The target is a glutathione transferase from Asteraceae.

Target sequence: MPNDAYEKAQARFWVKFIAEKCHRAIFKVISSHGEEQAVAEAHEQLQFLENELNVRGNKFFGGDNIGLVDICAGYTVFWAGAAEEAIGTEVVVTKDKFPKIREWCDNCINCQVVKDGLPPRESLVAYYKGWFGKP

Starting minibinder sequence: SREEIAFFLLEMLIMARVAKSEEGKERLIKFGEAFAEAIGSEETEELVEEYLGMSREELLEKAREILEQ

Computed backbone of the complex, before any changes:
């Protein structure tokens, strides 16, 4: 009983963190074309998530089964990669700085429930070139 | 803030707009619904609907406002 409520509260907190802190910080990096201060701020937010993943030590956020936090992360990292390619940078989620996030996100993206929702990467890249690209 | 969360959901819906299959669109829409339910905010859903009605220029201006927070 308390464990279910606790895990629901944890999932709620971390999907909010991804949306409010990680996505916002990465969007700031993309919209500024990789400005160093924006990158540093994004890395600060990602470090909180990296630390949590290290503490949990699971394949997926809550254990062996993919859940809402994992699906959220999968879509977010796919978006980030496409947006970064659109502006010509690869500075935010790197294996050498965030090995747990990278491994985790790769696992999430390879799950069918996430993969079925992913658009063609090149289509998303083209969309964001129109949004953030320079003439 | 609820504006930041609504903007996140808009970005996920943009992915649905570029999807090549109805299944892909459905998966992203279902995720957005599950996410909004998990955070428990009707105002977030209303903001997403508002943002969906905005032009690209209006959305960029809204994004700048959010980033200045």

All structures, and all gains, losses and neutral effects described here, are computed rather than measured.

## Mutant 1

Here Glu4 to Gly, in the binder's first helix, is predicted to lower binding sharply. Glu4 packs against target Glu20 and Arg24 and forms a salt bridge with the arginine, whereas glycine only grazes the surface. Losing the bridge probably outweighs any relief of repulsion from Glu20. The starting design remains the baseline.

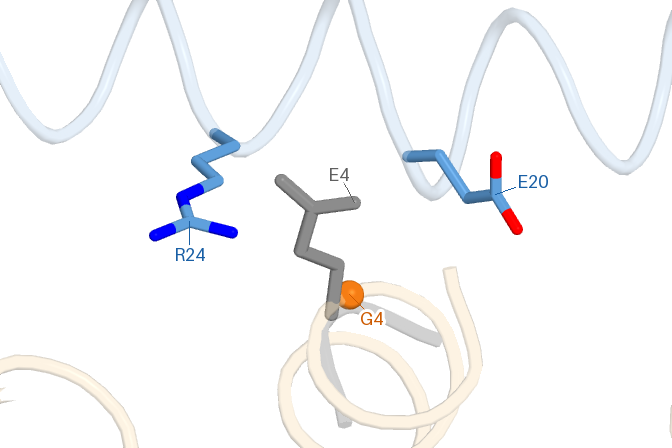
Glu4 to Gly near target Glu20 and Arg24, with the old side chain gray, the new one orange and target residues blue. Dashes in these pictures mark polar contacts in a single prediction; the text counts only contacts that most of the models share.

## Mutant 2

Leu67 to Met, in helix 4, is computed to be equivalent to the baseline. Methionine keeps the contact with target Phe27 but loses the packing on Lys28 and a backbone hydrogen bond to Arg24, which therefore seem dispensable. Leu67 stays.

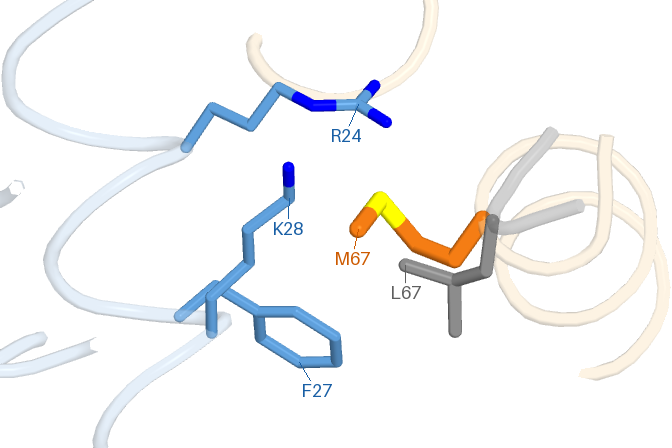
Leu67 to Met near target Arg24, Phe27 and Lys28, with the old binder overlaid on the new pose.

## Mutant 3

If the binder acquires Ile39 to Asp, the predicted complex is far less stable. Ile39, in helix 2, packs against target Lys16 and hydrogen-bonds through the backbone to Arg12. The mutant cannot be placed reliably and is discarded. Despite the positive charges nearby, the site may need nonpolar packing.

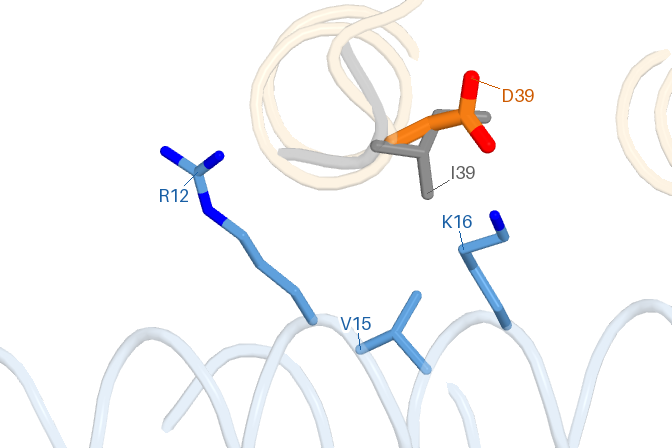
Ile39 to Asp near target Arg12, Val15 and Lys16.

## Mutant 4

With Glu23 to Pro and Phe31 to Tyr in place, modelled engagement is far worse than the baseline's, and no dependable pose emerges. Binder Glu23 lies near the like charge of target Asp116, while Phe31 sits among target Leu68, Ile71, Cys72 and Tyr75. Proline could distort helix 2, or the hydroxyl could disturb this hydrophobic patch. Neither substitution is kept.

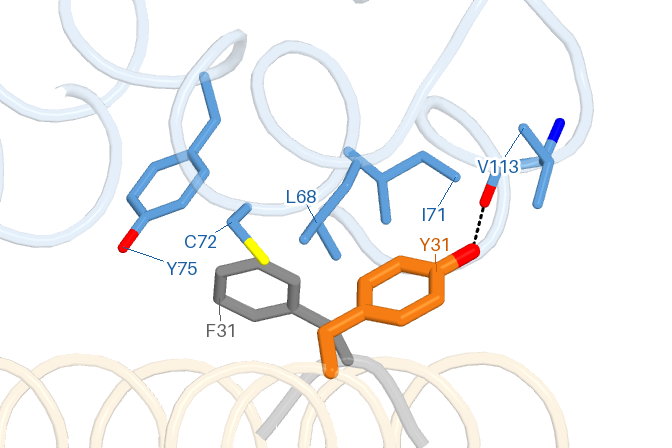
Phe31 to Tyr among target Leu68, Ile71, Cys72, Tyr75 and Val113.

## Mutant 5

Phe35 to Tyr, in helix 2, greatly lowers predicted binding and leaves the pose uncertain. Phe35 rests on target Val15 and Ala19, where an added hydroxyl plausibly finds neither room nor a polar partner. Phenylalanine is retained.

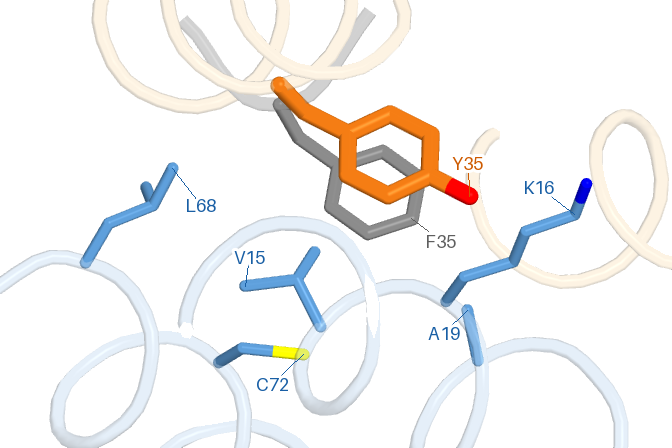
Phe35 to Tyr near target Val15, Lys16, Ala19, Leu68 and Cys72.

## Mutant 6

The combination of Glu4 to Lys, Phe8 to Trp and Ala63 to Trp is computed to be much worse than the baseline, with no trustworthy pose. Lysine reverses the charge facing target Arg24. The tryptophans add bulk where Phe8 meets target Ala19, His23 and Cys72, and where Ala63 meets target Phe27. Repulsion or crowding could be responsible, and all are dropped.

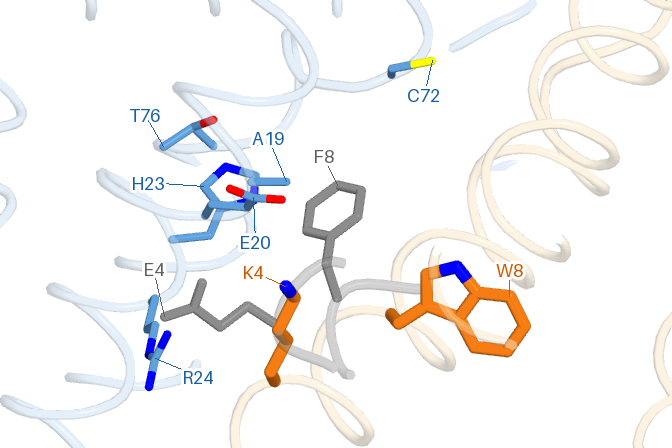
Phe8 to Trp and Glu4 to Lys near target Ala19, Glu20, His23, Arg24, Cys72 and Thr76.

## Mutant 7

Given Glu11 to Asp, Val18 to Ile and Leu60 to Glu, the complex is expected to be more stable. In helix 1, the shorter Asp11 trades a hydrogen bond to target Tyr128 for one to His23 and packs on Trp79, which binder Phe8, Met12 and Met15 now also reach. Ile18 keeps valine's contact with target Pro119 but not Tyr127. In helix 4, position 60 shifts from target Trp131 to Tyr127. Closer seating around Trp79 may explain the gain, though no substitution is isolated. This mutant becomes the baseline.

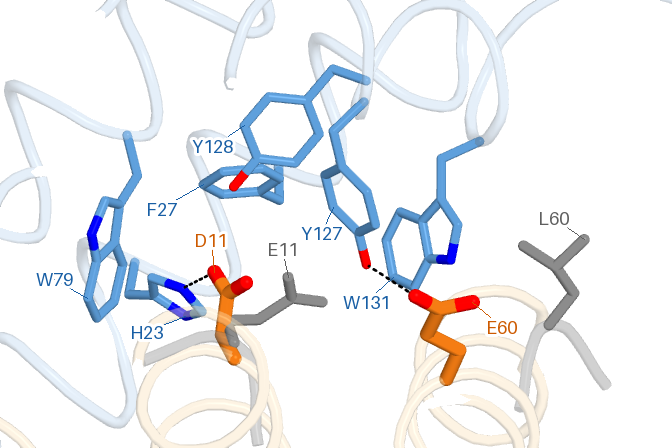
Glu11 to Asp and Leu60 to Glu near target His23, Phe27, Trp79, Tyr127, Tyr128 and Trp131.

## Mutant 8

With Phe7 to Leu and Gly24 to Ala, the target is predicted to be engaged better than by the baseline. Leu7 keeps the contact with target Arg24 but gives up His23 and Phe27. Binder Ala24 packs against target Gly117, which glycine hardly reached, and binder Met12 and Met15 settle onto target Tyr75. The new methyl group may fill a small gap and steady helix 2, but its share of the gain is unknown. Both substitutions are carried forward.

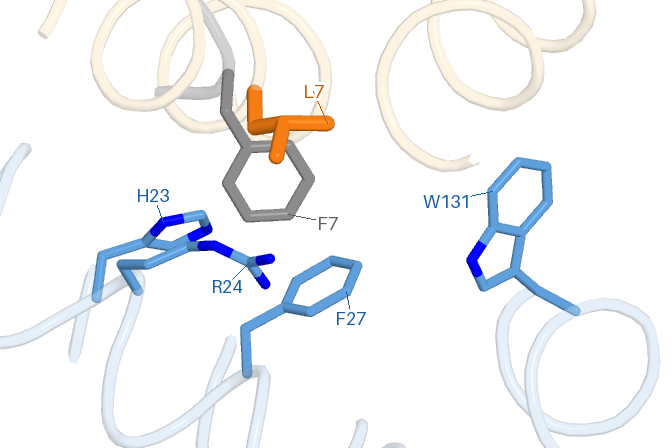
Phe7 to Leu near target His23, Arg24, Phe27 and Trp131.

## Mutant 9

Here Asp11 to Glu and Glu23 to Arg keep predicted binding steady. Glu11 retains the hydrogen bond to target Tyr128 and touches Phe27, but loses the bonds to His23 and Trp79. Binder Arg23 forms a salt bridge with target Asp116, where glutamate had no lasting contact. These effects may cancel, or both may be small. The baseline stands.

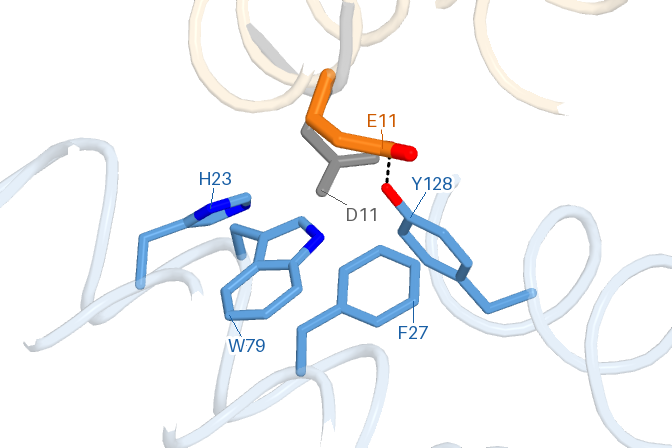
Asp11 to Glu near target His23, Phe27, Trp79 and Tyr128.

## Mutant 10

Leu7 to Tyr, Phe31 to Leu and Ala63 to Lys together give a worse computed result than the baseline. Positions 7 and 63 keep their respective target partners, Arg24 and Trp131. Leu31 holds only target Tyr75, losing Leu68, Ile71 and Cys72. An underfilled hydrophobic patch is a likely cause, although binder Asp11 also loses hydrogen bonds. None is adopted.

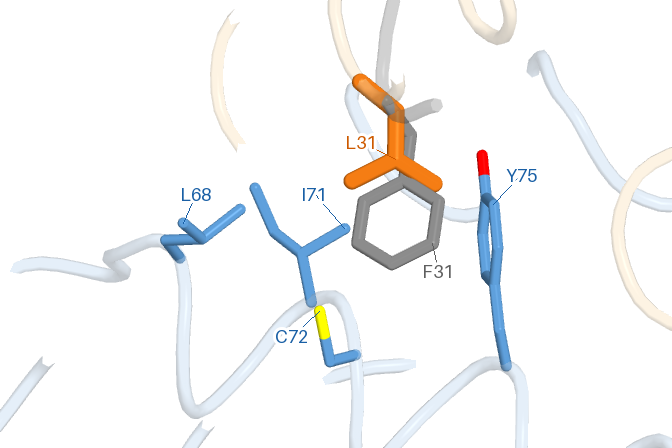
Phe31 to Leu near target Leu68, Ile71, Cys72 and Tyr75.

## Mutant 11

Assuming the binder acquires Leu28 to Met, the modelled complex is more stable. This helix 2 position stays on target Tyr75 and leaves Gly117. Binder Met15 gains target Trp79 and Leu118, and binder Ala19 reaches target Pro119, while some contacts elsewhere lapse. The flexible, unbranched methionine may let helix 1 settle more snugly. Met28 joins the baseline.

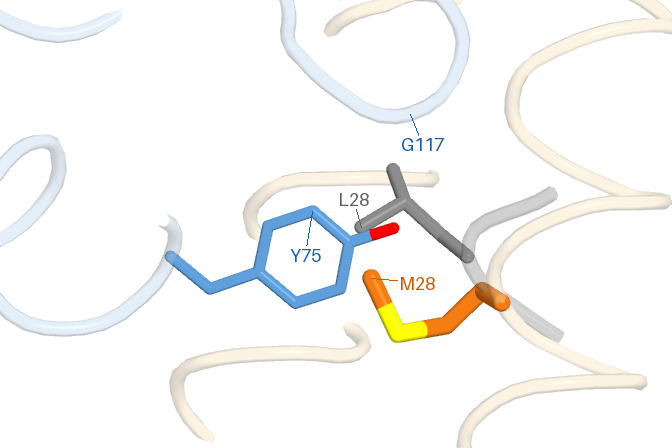
Leu28 to Met near target Tyr75 and Gly117.

## Mutant 12

With Glu4 to Gly in the current baseline, predicted engagement is about the same. Glycine again loses the packing on target Glu20 and Arg24, but Glu4 no longer forms a salt bridge in this background. That may explain the contrast with mutant 1. Glu4 stays.

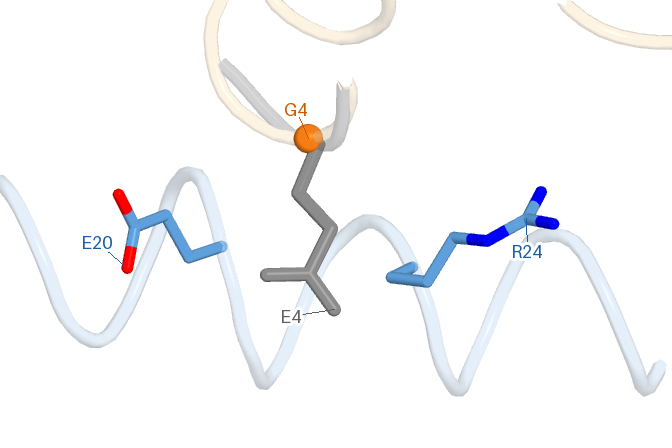
Glu4 to Gly near target Glu20 and Arg24.

## Mutant 13

Arg27 to Ala, Arg56 to Lys and Ala63 to Ile leave predicted binding essentially level. Ala27 still touches target Asp116 but loses the salt bridge to it and the packing on Val113 and Gly117. Lys56, like arginine, only skims target Tyr127. Ile63 packs on target Trp131, and binder Leu7 gains target His23, Arg24 and Phe27, perhaps in compensation. The baseline is unchanged.

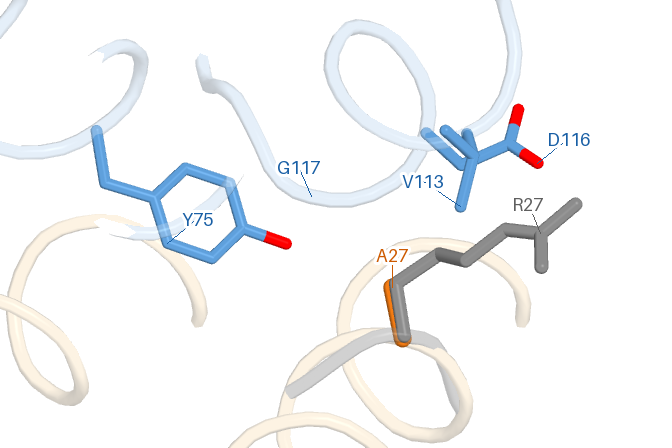
Arg27 to Ala near target Tyr75, Val113, Asp116 and Gly117.

## Mutant 14

Glu60 to Phe is computed to be far worse than the baseline. Glu60 now hydrogen-bonds to target Tyr127 and packs on both it and Trp131, whereas phenylalanine keeps only the Tyr127 packing. This aromatic surface appears to reward a polar partner over another ring. Glutamate is retained.

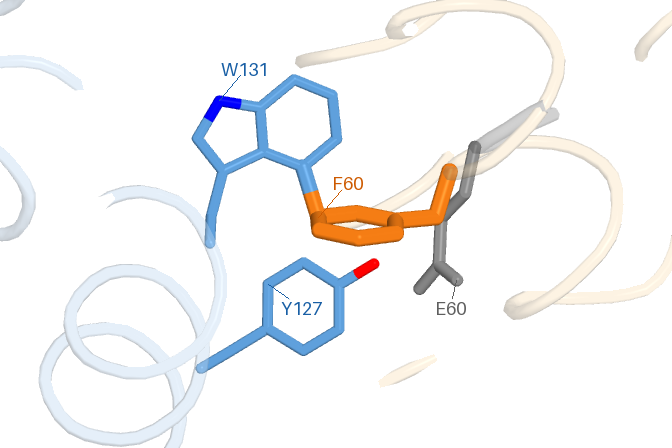
Glu60 to Phe near target Tyr127 and Trp131.

## Mutant 15

If the binder takes on Phe35 to Ile, the complex is expected to be much less stable. Isoleucine keeps target Val15 and trades Ala19 for Leu68 and Cys72, while binder Met12, Met15 and Ile18 each lose some packing. Together with mutant 5, this suggests a site that needs the shape of a plain phenyl ring. Phe35 stays.

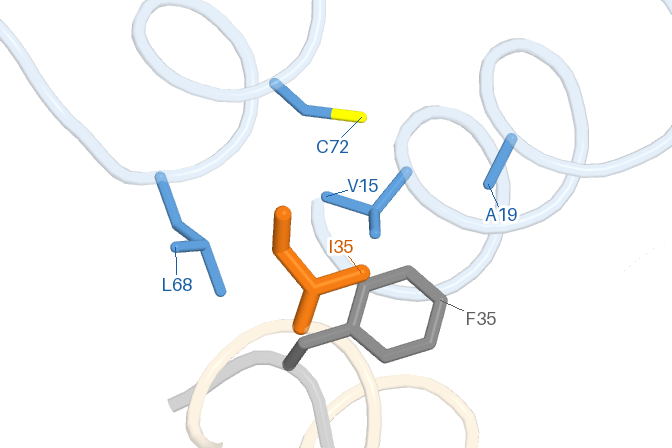
Phe35 to Ile near target Val15, Ala19, Leu68 and Cys72.

## Mutant 16

With Asp11 to Tyr, Ala24 to Gly and Glu60 to Leu, modelled engagement is far worse than the baseline's. Tyr11 packs on target Phe27 and Trp79 but loses the hydrogen bond to His23. Gly24 gives up packing on target Gly117 and a backbone hydrogen bond with Asp116. Leu60 loses the hydrogen bond to target Tyr127 and contact with Trp131. Any of these could contribute, and none is kept.

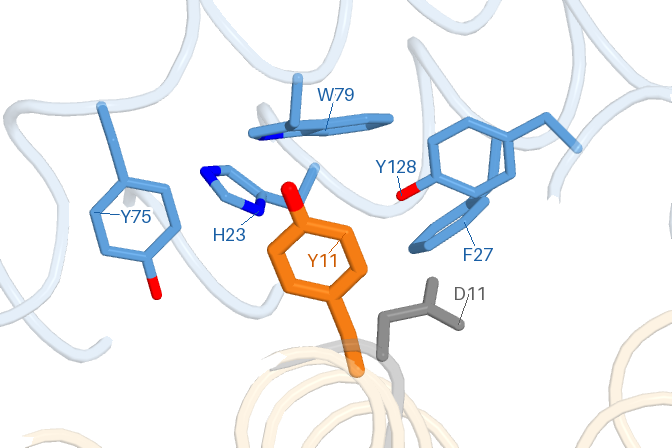
Asp11 to Tyr near target His23, Phe27, Tyr75, Trp79 and Tyr128.

## Final design

The best design is mutant 11, which carries Phe7 to Leu, Glu11 to Asp, Val18 to Ile, Gly24 to Ala, Leu28 to Met and Leu60 to Glu. It is predicted to bind far better than the starting design, with a confidently modelled interface.

Final sequence: SREEIALFLLDMLIMARIAKSEEAKERMIKFGEAFAEAIGSEETEELVEEYLGMSREELEEKAREILEQ

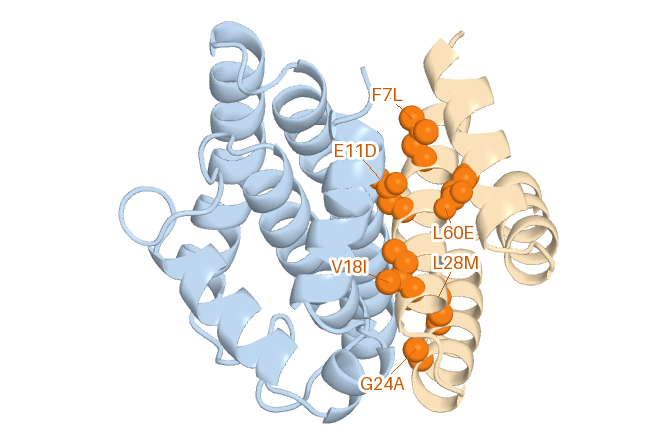
The final complex, with the target pale blue, the binder pale orange and side chains that differ from the start as orange spheres.

## What the target wants

The predictions favor a closely fitted hydrophobic core. Binder Phe35 belongs against target Val15 and Ala19, and Ile39 against Lys16. Phe31 and Phe8 fill neighboring patches around target Cys72, although both were varied only in combination. Methionine is favored at position 28, joining binder Met12 and Met15 on target Tyr75.

Around this core, the models favor Glu60 hydrogen-bonding to target Tyr127 and, less certainly, an acidic residue at position 11 and alanine at position 24 against target Gly117. Position 67 tolerates methionine, position 4 seems to matter when it forms a salt bridge to target Arg24, and salt bridges to target Asp116 show no clear benefit.

The predictions argue against tyrosine or isoleucine at position 35, aspartate at 39 and phenylalanine at 60. On weaker evidence, they also discourage tyrosine or leucine at 31, proline in helix 2, and bulkier rings at 8 or 11.